# Side-chain changes in a minibinder against a Streptomyces Ig-like domain-containing protein

Target, all or part of an Ig-like domain-containing protein from Streptomyces: MLASVSAGPAGAAGVNTADCRTPGGGAGGTLNWGYTGKTKLGLVGLSAHDLTADGAWVRVRLDIVTGSGKRVTYSWRANRDGAGTTKRWKTYASESSGIVSARVEAQKVKGSSPVSSCYSRKAYNPYY

Starting minibinder, 68 residues: QKLYFDIESPETQAYLEALKKNGSVLVKDAVFYKDKKGFYFIDHEGKPMRLKSDIEILLTIAFWLSDQ

Computed backbone of the complex, before any changes:
Amino acid sequence: MLASVSAGPAGAAGVNTADCRTPGGGAGGTLNWGYTGKTKLGLVGLSAHDLTADGAWVRVRLDIVTGSGKRVTYSWRANRDGAGTTKRWKTYASESSGIVSARVEAQKVKGSSPVSSCYSRKAYNPYY
Amino acid sequence: QKLYFDIESPETQAYLEALKKNGSVLVKDAVFYKDKKGFYFIDHEGKPMRLKSDIEILLTIAFWLSDQ
């Protein structure tokens, strides 16, 4: 049975992907997403990519625009495992006013100071 | 670009069957529950989300099993 999220091979389900890289290429973020309703981004995958050996670490977060027009940011997820690593997390978002769009924000962080950042393209909710 | 995972796989179907039979199942780091009002899961941050159909349950299970 095909999932309502996407069409694909028989019995398969899928999620969409968007990503970004910081200026200079030292950090990246990936958002995998599947909307499950007007108010639900039921499938969220976040990946934090640490791409350079310079002592920095990487963090990512989900960032949405709600049906009321508000920007909502979710918890930062940290990859402190060192250069060449990727860490992944799965979660979801639900907003009673609806979810219009979602994106991932990624930051390269030295110590406690974010030194560069990027945003992925917006993933728009087809149910909204 | 889409990343695909198989909601009809024997593994994914077995988790749904276990959830229905036993009232709960652990899928990686998420716990799925059945109660009198239906089904929900709790992610690794402790947030509950209701799941309203077998398709939504299978999607969520398969996604949590995936390497994405």

In the starting model, the binder's N-terminal strand and flanking loops made backbone hydrogen bonds with target G11, A13, V15 and T17. Its fourth and fifth strands lay against target Y92, while its second helix reached across target V15, L43, V44 and K90. Target K40 and R77 each formed a salt bridge with the binder.

Every structure here, like every gain, loss or unchanged result, was estimated by computation rather than measured. Each design changed one residue of the parent sequence, meaning the best sequence up to that point.

## 1. E56Y

Binder E56, in the second helix, formed a salt bridge with target K40. With tyrosine there, the design was predicted to bind much more weakly. No reliable bound structure emerged, but a neutral ring could not have replaced the carboxylate's charge, which was probably part of the cost.

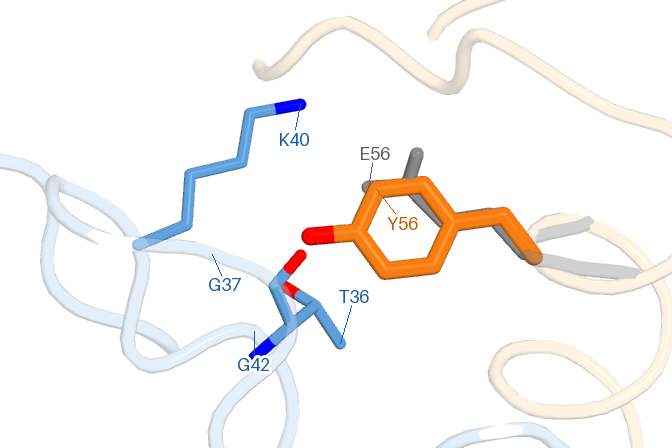
E56Y laid onto the parent pose, with the old side chain gray, the new one orange, and target T36, G37, K40 and G42 blue. Dashes in these pictures mark polar contacts in a single prediction; the description keeps to bonds found in a majority of the models.

## 2. K47T

On the binder's fifth strand, K47 rested against target Y92. The calculation strongly disfavored threonine and left the binding mode uncertain. A short, branched side chain may have been unable to lie along the ring as lysine did.

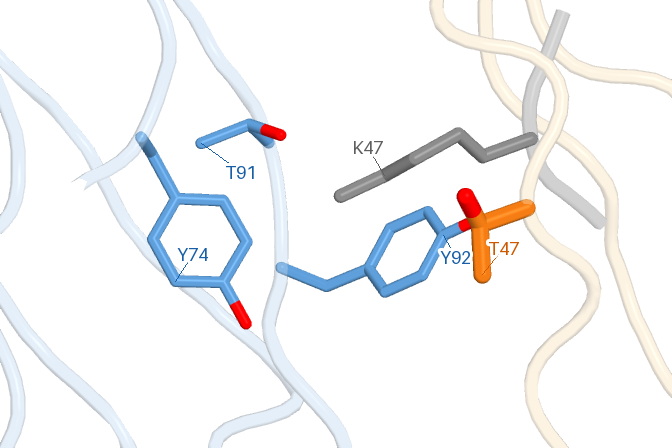
K47T beside target Y74, T91 and Y92.

## 3. L3G

Binder L3 belonged to the first strand and paired its backbone with target V15. Glycine brought a large predicted loss, and the complex was no longer well defined. Glycine can make the same backbone hydrogen bonds, but its flexibility probably made the strand harder to hold in place.

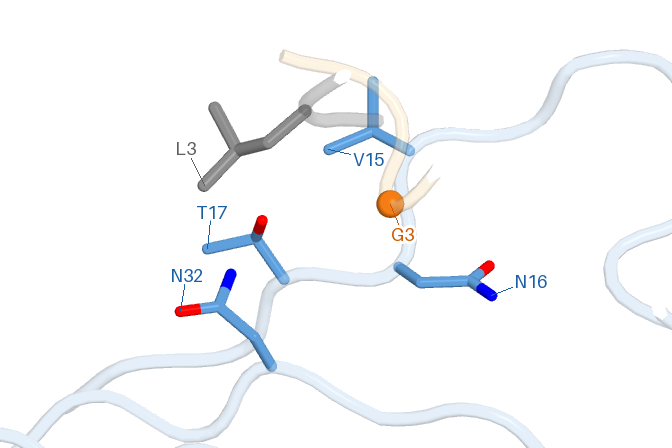
L3G with target V15, N16, T17 and N32.

## 4. M49Y

M49, on the binder's fifth strand, nestled among target K40, G42 and Y92. Tyrosine was expected to reduce affinity sharply. The binder could not be placed reliably, perhaps because a rigid ring fitted poorly where flexible methionine had adapted to the surface.

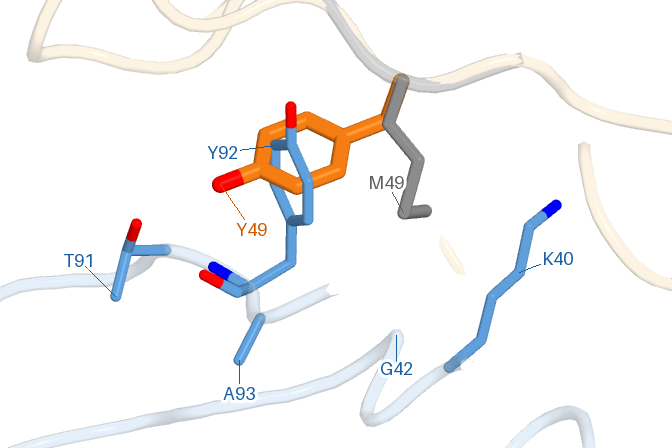
M49Y superimposed on the parent pose, near target K40, G42 and Y92.

## 5. D67K

Near the binder's C terminus, D67 only grazed target R88 and K90. Reversing its charge was predicted to be very harmful, and no trustworthy complex resulted. Charges interact without close contact, so repulsion from these basic target residues was a plausible cause.

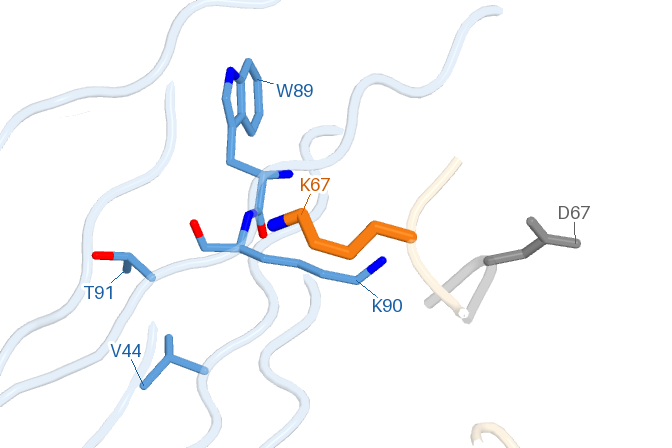
D67K overlaid on the parent pose, with target V44, W89, K90 and T91.

## 6. L59H

Binder L59, in the second helix, lightly contacted target A13 and L43. Histidine produced a large predicted loss, with no dependable docking geometry. Such slight contacts hardly explained the result, though a polar ring may have disturbed a nonpolar environment around the helix.

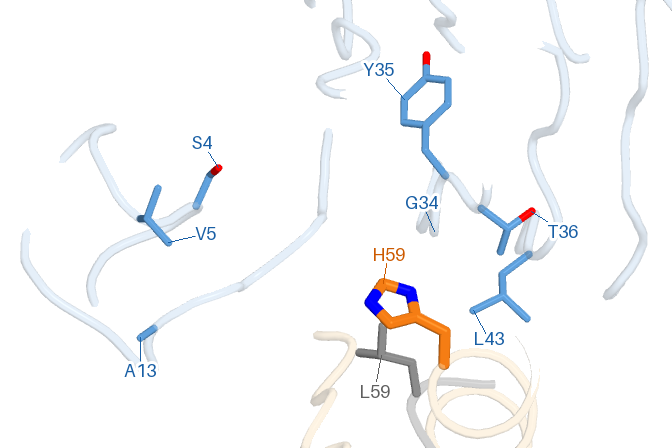
L59H among target V5, A13, T36 and L43.

## 7. K47L

This change returned to binder K47, which lay against target Y92. Leucine was heavily disfavored by the calculation, and its contacts could not be established. Since both threonine and leucine fared badly, lysine's reach or its terminal amine probably mattered more than hydrophobicity alone.

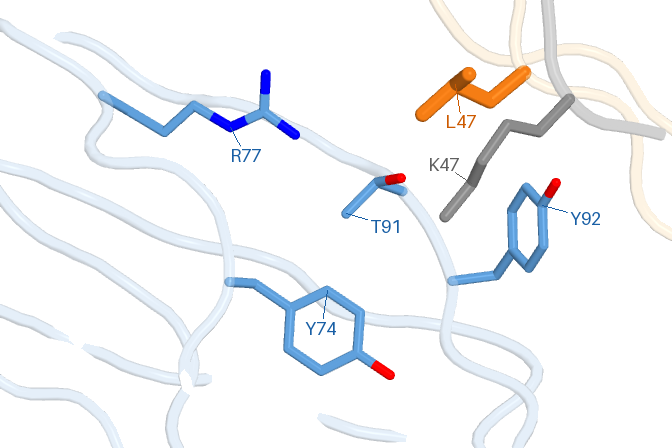
K47L near target Y74, R77, T91 and Y92.

## 8. F5S

On the binder's first strand, F5 paired its backbone with target A13 and covered target A13, G14 and V15. The serine design was predicted to bind more weakly. Its placement was uncertain, but removing the ring presumably sacrificed nonpolar contact over these small target residues.

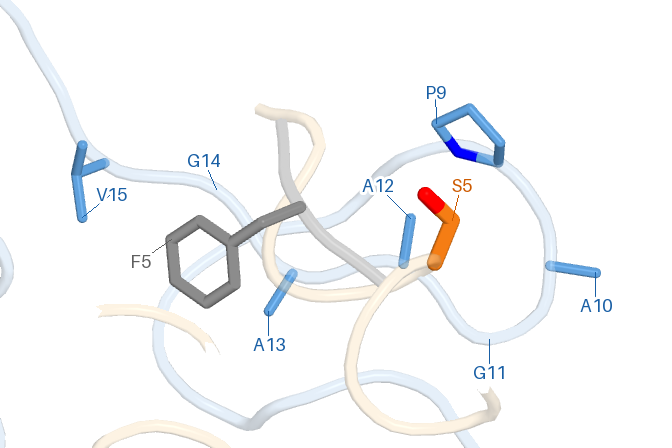
F5S laid onto the parent pose, along target P9 through V15.

## 9. R50Y

Binder R50, on the fifth strand, hydrogen-bonded to target K40 through its backbone. Tyrosine was expected to reduce affinity greatly, and no convincing bound arrangement was found. A backbone contact did not explain this dependence on the side chain. The starting sequence remained the parent.

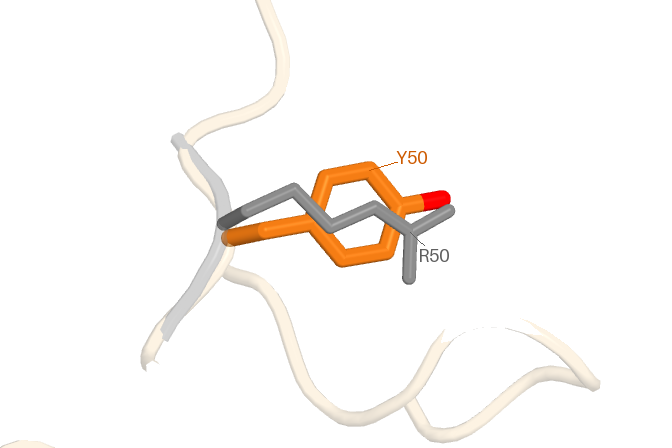
R50Y overlaid on the parent pose, with no target residue near enough to draw.

## 10. E45D

From a binder loop, E45 formed a salt bridge with target R77. Aspartate was expected to enhance affinity, and the change entered the parent sequence. D45 kept the same bridge with a side chain one methylene shorter. The contacts alone did not account for the gain, although aspartate may have had less flexibility to give up on binding.

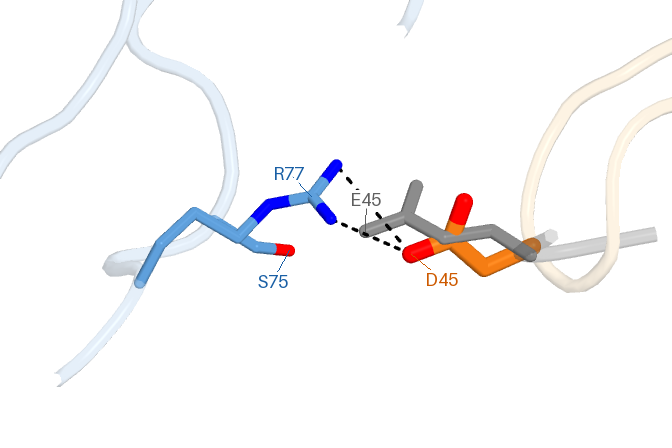
E45D with target S75 and R77.

## 11. K52D

Binder K52 sat in a loop, just within reach of target K40. The calculation favored aspartate, which was carried forward alongside E45D. D52 formed a salt bridge with target K40, probably turning a repulsion into an attraction. Elsewhere, binder D43 gained contact with target Y92, and binder M49 with target S94.

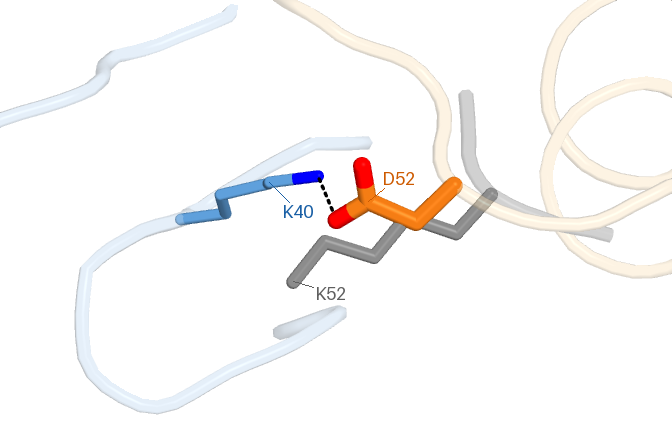
K52D beside target K40.

## 12. K2H

In the updated parent sequence, K2 on the first strand hydrogen-bonded to target S6 and leaned against target V15. Histidine was predicted to be harmful. H2 bonded to target N16 instead, while binder L3 gained contact with target V15 and binder M49 lost target S94. The new interactions apparently did not repay those given up.

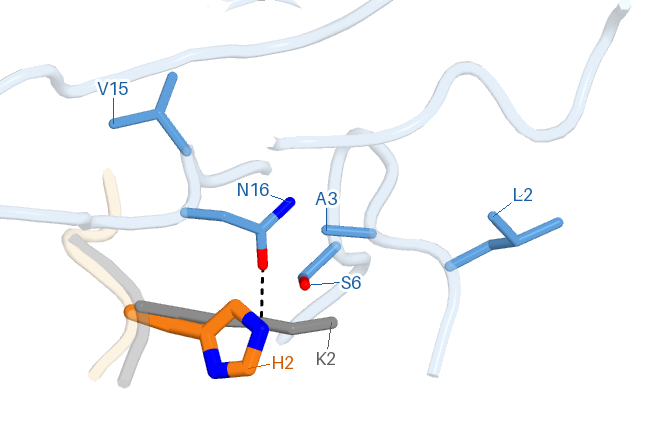
K2H near target S6, V15 and N16.

## 13. F63E

F63, in the binder's second helix, sat against target V15, L43, V44 and K90, and its backbone hydrogen-bonded to that lysine. With glutamate, the design was predicted to bind far more weakly and had no well-defined position on the target. Putting a charge on this largely hydrophobic patch would probably both cost aromatic packing and strip water from the carboxylate.

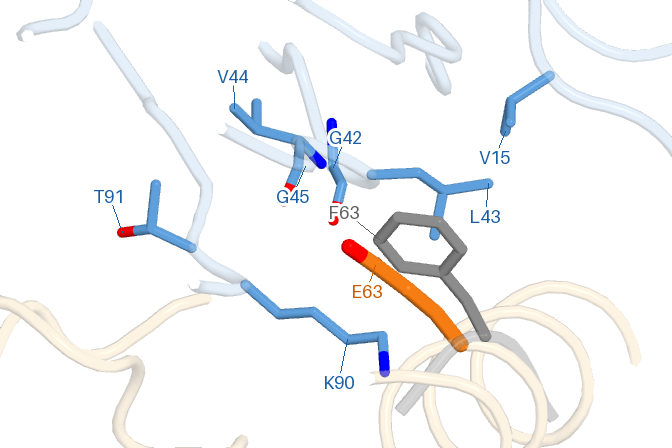
F63E superimposed on the parent pose, among target V15, L43, V44 and K90.

## 14. F5Y

This change added a hydroxyl to binder F5, which covered target A13 through V15 and paired with the A13 backbone. The result was a large predicted loss. Y5 only brushed target L2, A3 and L43, and binder I7 lost its backbone hydrogen bond to target G11. Together with the serine result, this suggested a need for a ring without a polar tip.

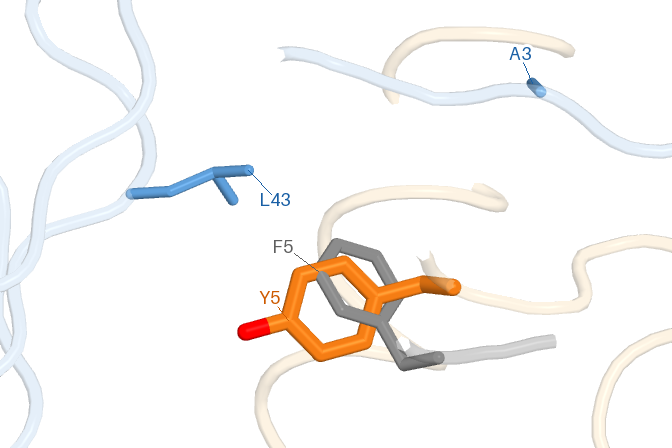
F5Y near target A3 and L43, with the parent binder laid onto the new pose.

## 15. I7L

Just beyond the binder's first strand, I7 shared a backbone hydrogen bond with target G11. Its isomer leucine was expected to reduce affinity. L7 made only glancing contact with target G11 and A13, binder E8 lost its packing against G11, and binder F63 and W64 lost their backbone bonds to target K90. New contacts from binder L3 to target V15 and binder L59 to target A13 seemingly did not compensate. Isoleucine's branching near the backbone may have helped keep this segment extended.

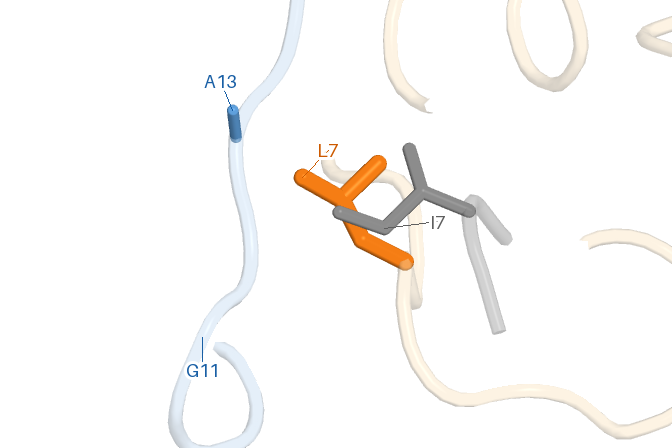
I7L with target G11 and A13.

## 16. Y4F

Binder Y4, on the first strand, lay against target G8 and G14. Removing its hydroxyl was predicted to be essentially harmless but offered no clear gain, so the parent sequence kept tyrosine. F4 touched target A13 and G14 only lightly, suggesting that the hydroxyl and the earlier contacts had contributed little.

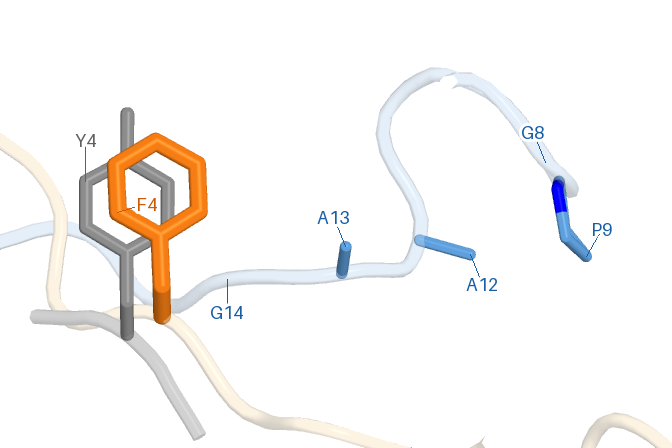
Y4F alongside target G8, P9, A12, A13 and G14.

## 17. M49Y

Tyrosine was tried again at binder M49, which in the parent carrying E45D and K52D contacted target K40, G42, Y92 and S94. The calculation disfavored the change. Y49 kept those neighbors, reached target L41, and hydrogen-bonded to target T36 and the backbone of G42. These richer contacts did not explain the loss; accommodating the ring or burying its hydroxyl may have cost more than they returned.

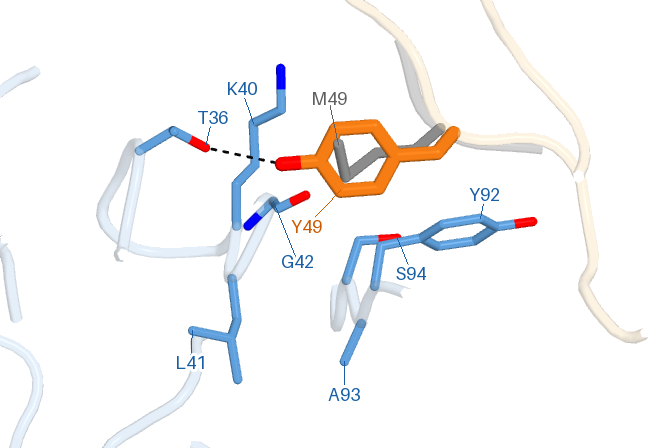
M49Y among target T36, K40, L41, G42, Y92 and S94.

## 18. T60N

In the binder's second helix, T60 made marginal contact with target L43. Asparagine was predicted to be severely harmful, leaving no reliable model of the complex. The original contact offered little explanation, though a more polar side chain may have suited the neighboring target leucine poorly.

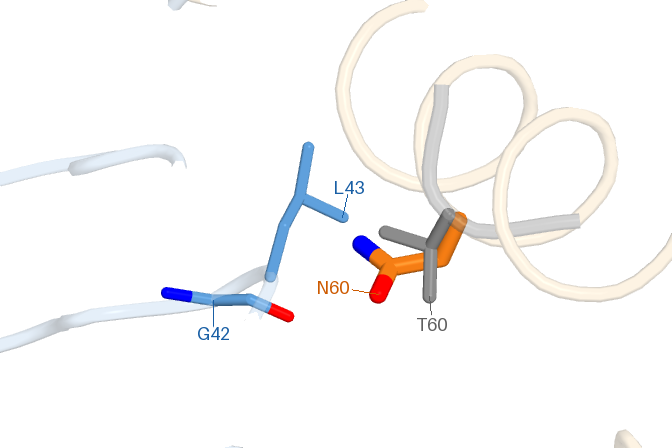
T60N beside target G42 and L43.

## 19. D43E

On the binder's fourth strand, D43 hydrogen-bonded to target T91 and rested against target Y92. The glutamate design was predicted to bind much more tightly and became the parent sequence.

E43 itself only skimmed target Y92, but binder I42 now lay against that residue and the backbone of binder H44 hydrogen-bonded to it. Binder F41 lost contact with target Y92, binder W64 lost target T91, and binder K28 approached the like charge of target K90. The gain may therefore have come from a rearrangement around Y92 that outweighed these costs, though the contacts did not settle the cause.

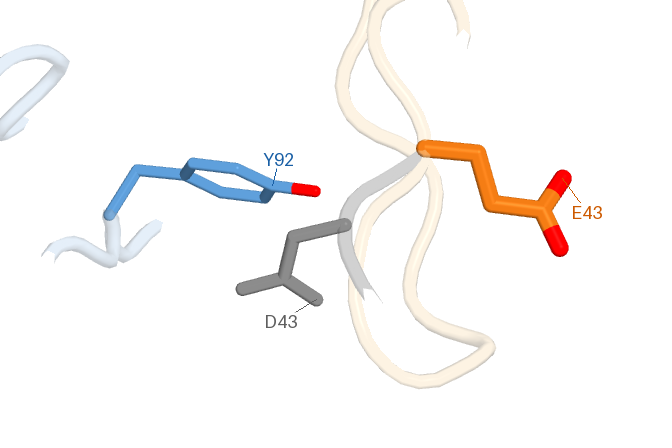
D43E beside target Y92, with the parent binder laid onto the new pose.

## The final design and what the target favored

The best design overall combined D43E, E45D and K52D, a large predicted gain over the start.

Final sequence: QKLYFDIESPETQAYLEALKKNGSVLVKDAVFYKDKKGFYFIEHDGKPMRLDSDIEILLTIAFWLSDQ

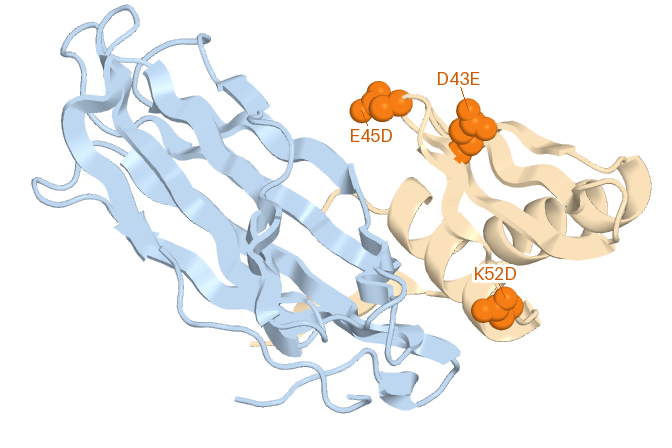
The final complex, with the target pale blue, the binder pale orange, and the changed side chains E43, D45 and D52 as orange spheres.

The predictions favored a binder strand paired with target A13, V15 and T17 through the backbones of binder F5, L3 and Q1. They preferred lysine at binder position 2, leucine at 3, phenylalanine at 5 and isoleucine at 7 to the alternatives tried, while position 4 accepted tyrosine or phenylalanine. On the second helix, they favored aromatic F63 over the target's V15, L43 and V44 patch, with binder L59 and T60 retained.

Around target Y92, the favored arrangement used binder I42, H44, K47, M49 and W64, with glutamate at 43. A long lysine at 47 and a flexible methionine at 49 suited this region best among the residues tried. The target's basic side chains were best matched by acids: binder D45 for target R77, and binder D52 and E56 for target K40.

The calculations argued against glycine at binder position 3, polar or charged replacements at 5, 59 and 63, tyrosine at 49, 50 or 56, and lysine at 67 near target R88 and K90. Overall, they favored preserving the paired strand and nonpolar contacts while adjusting the length and placement of acidic side chains around them.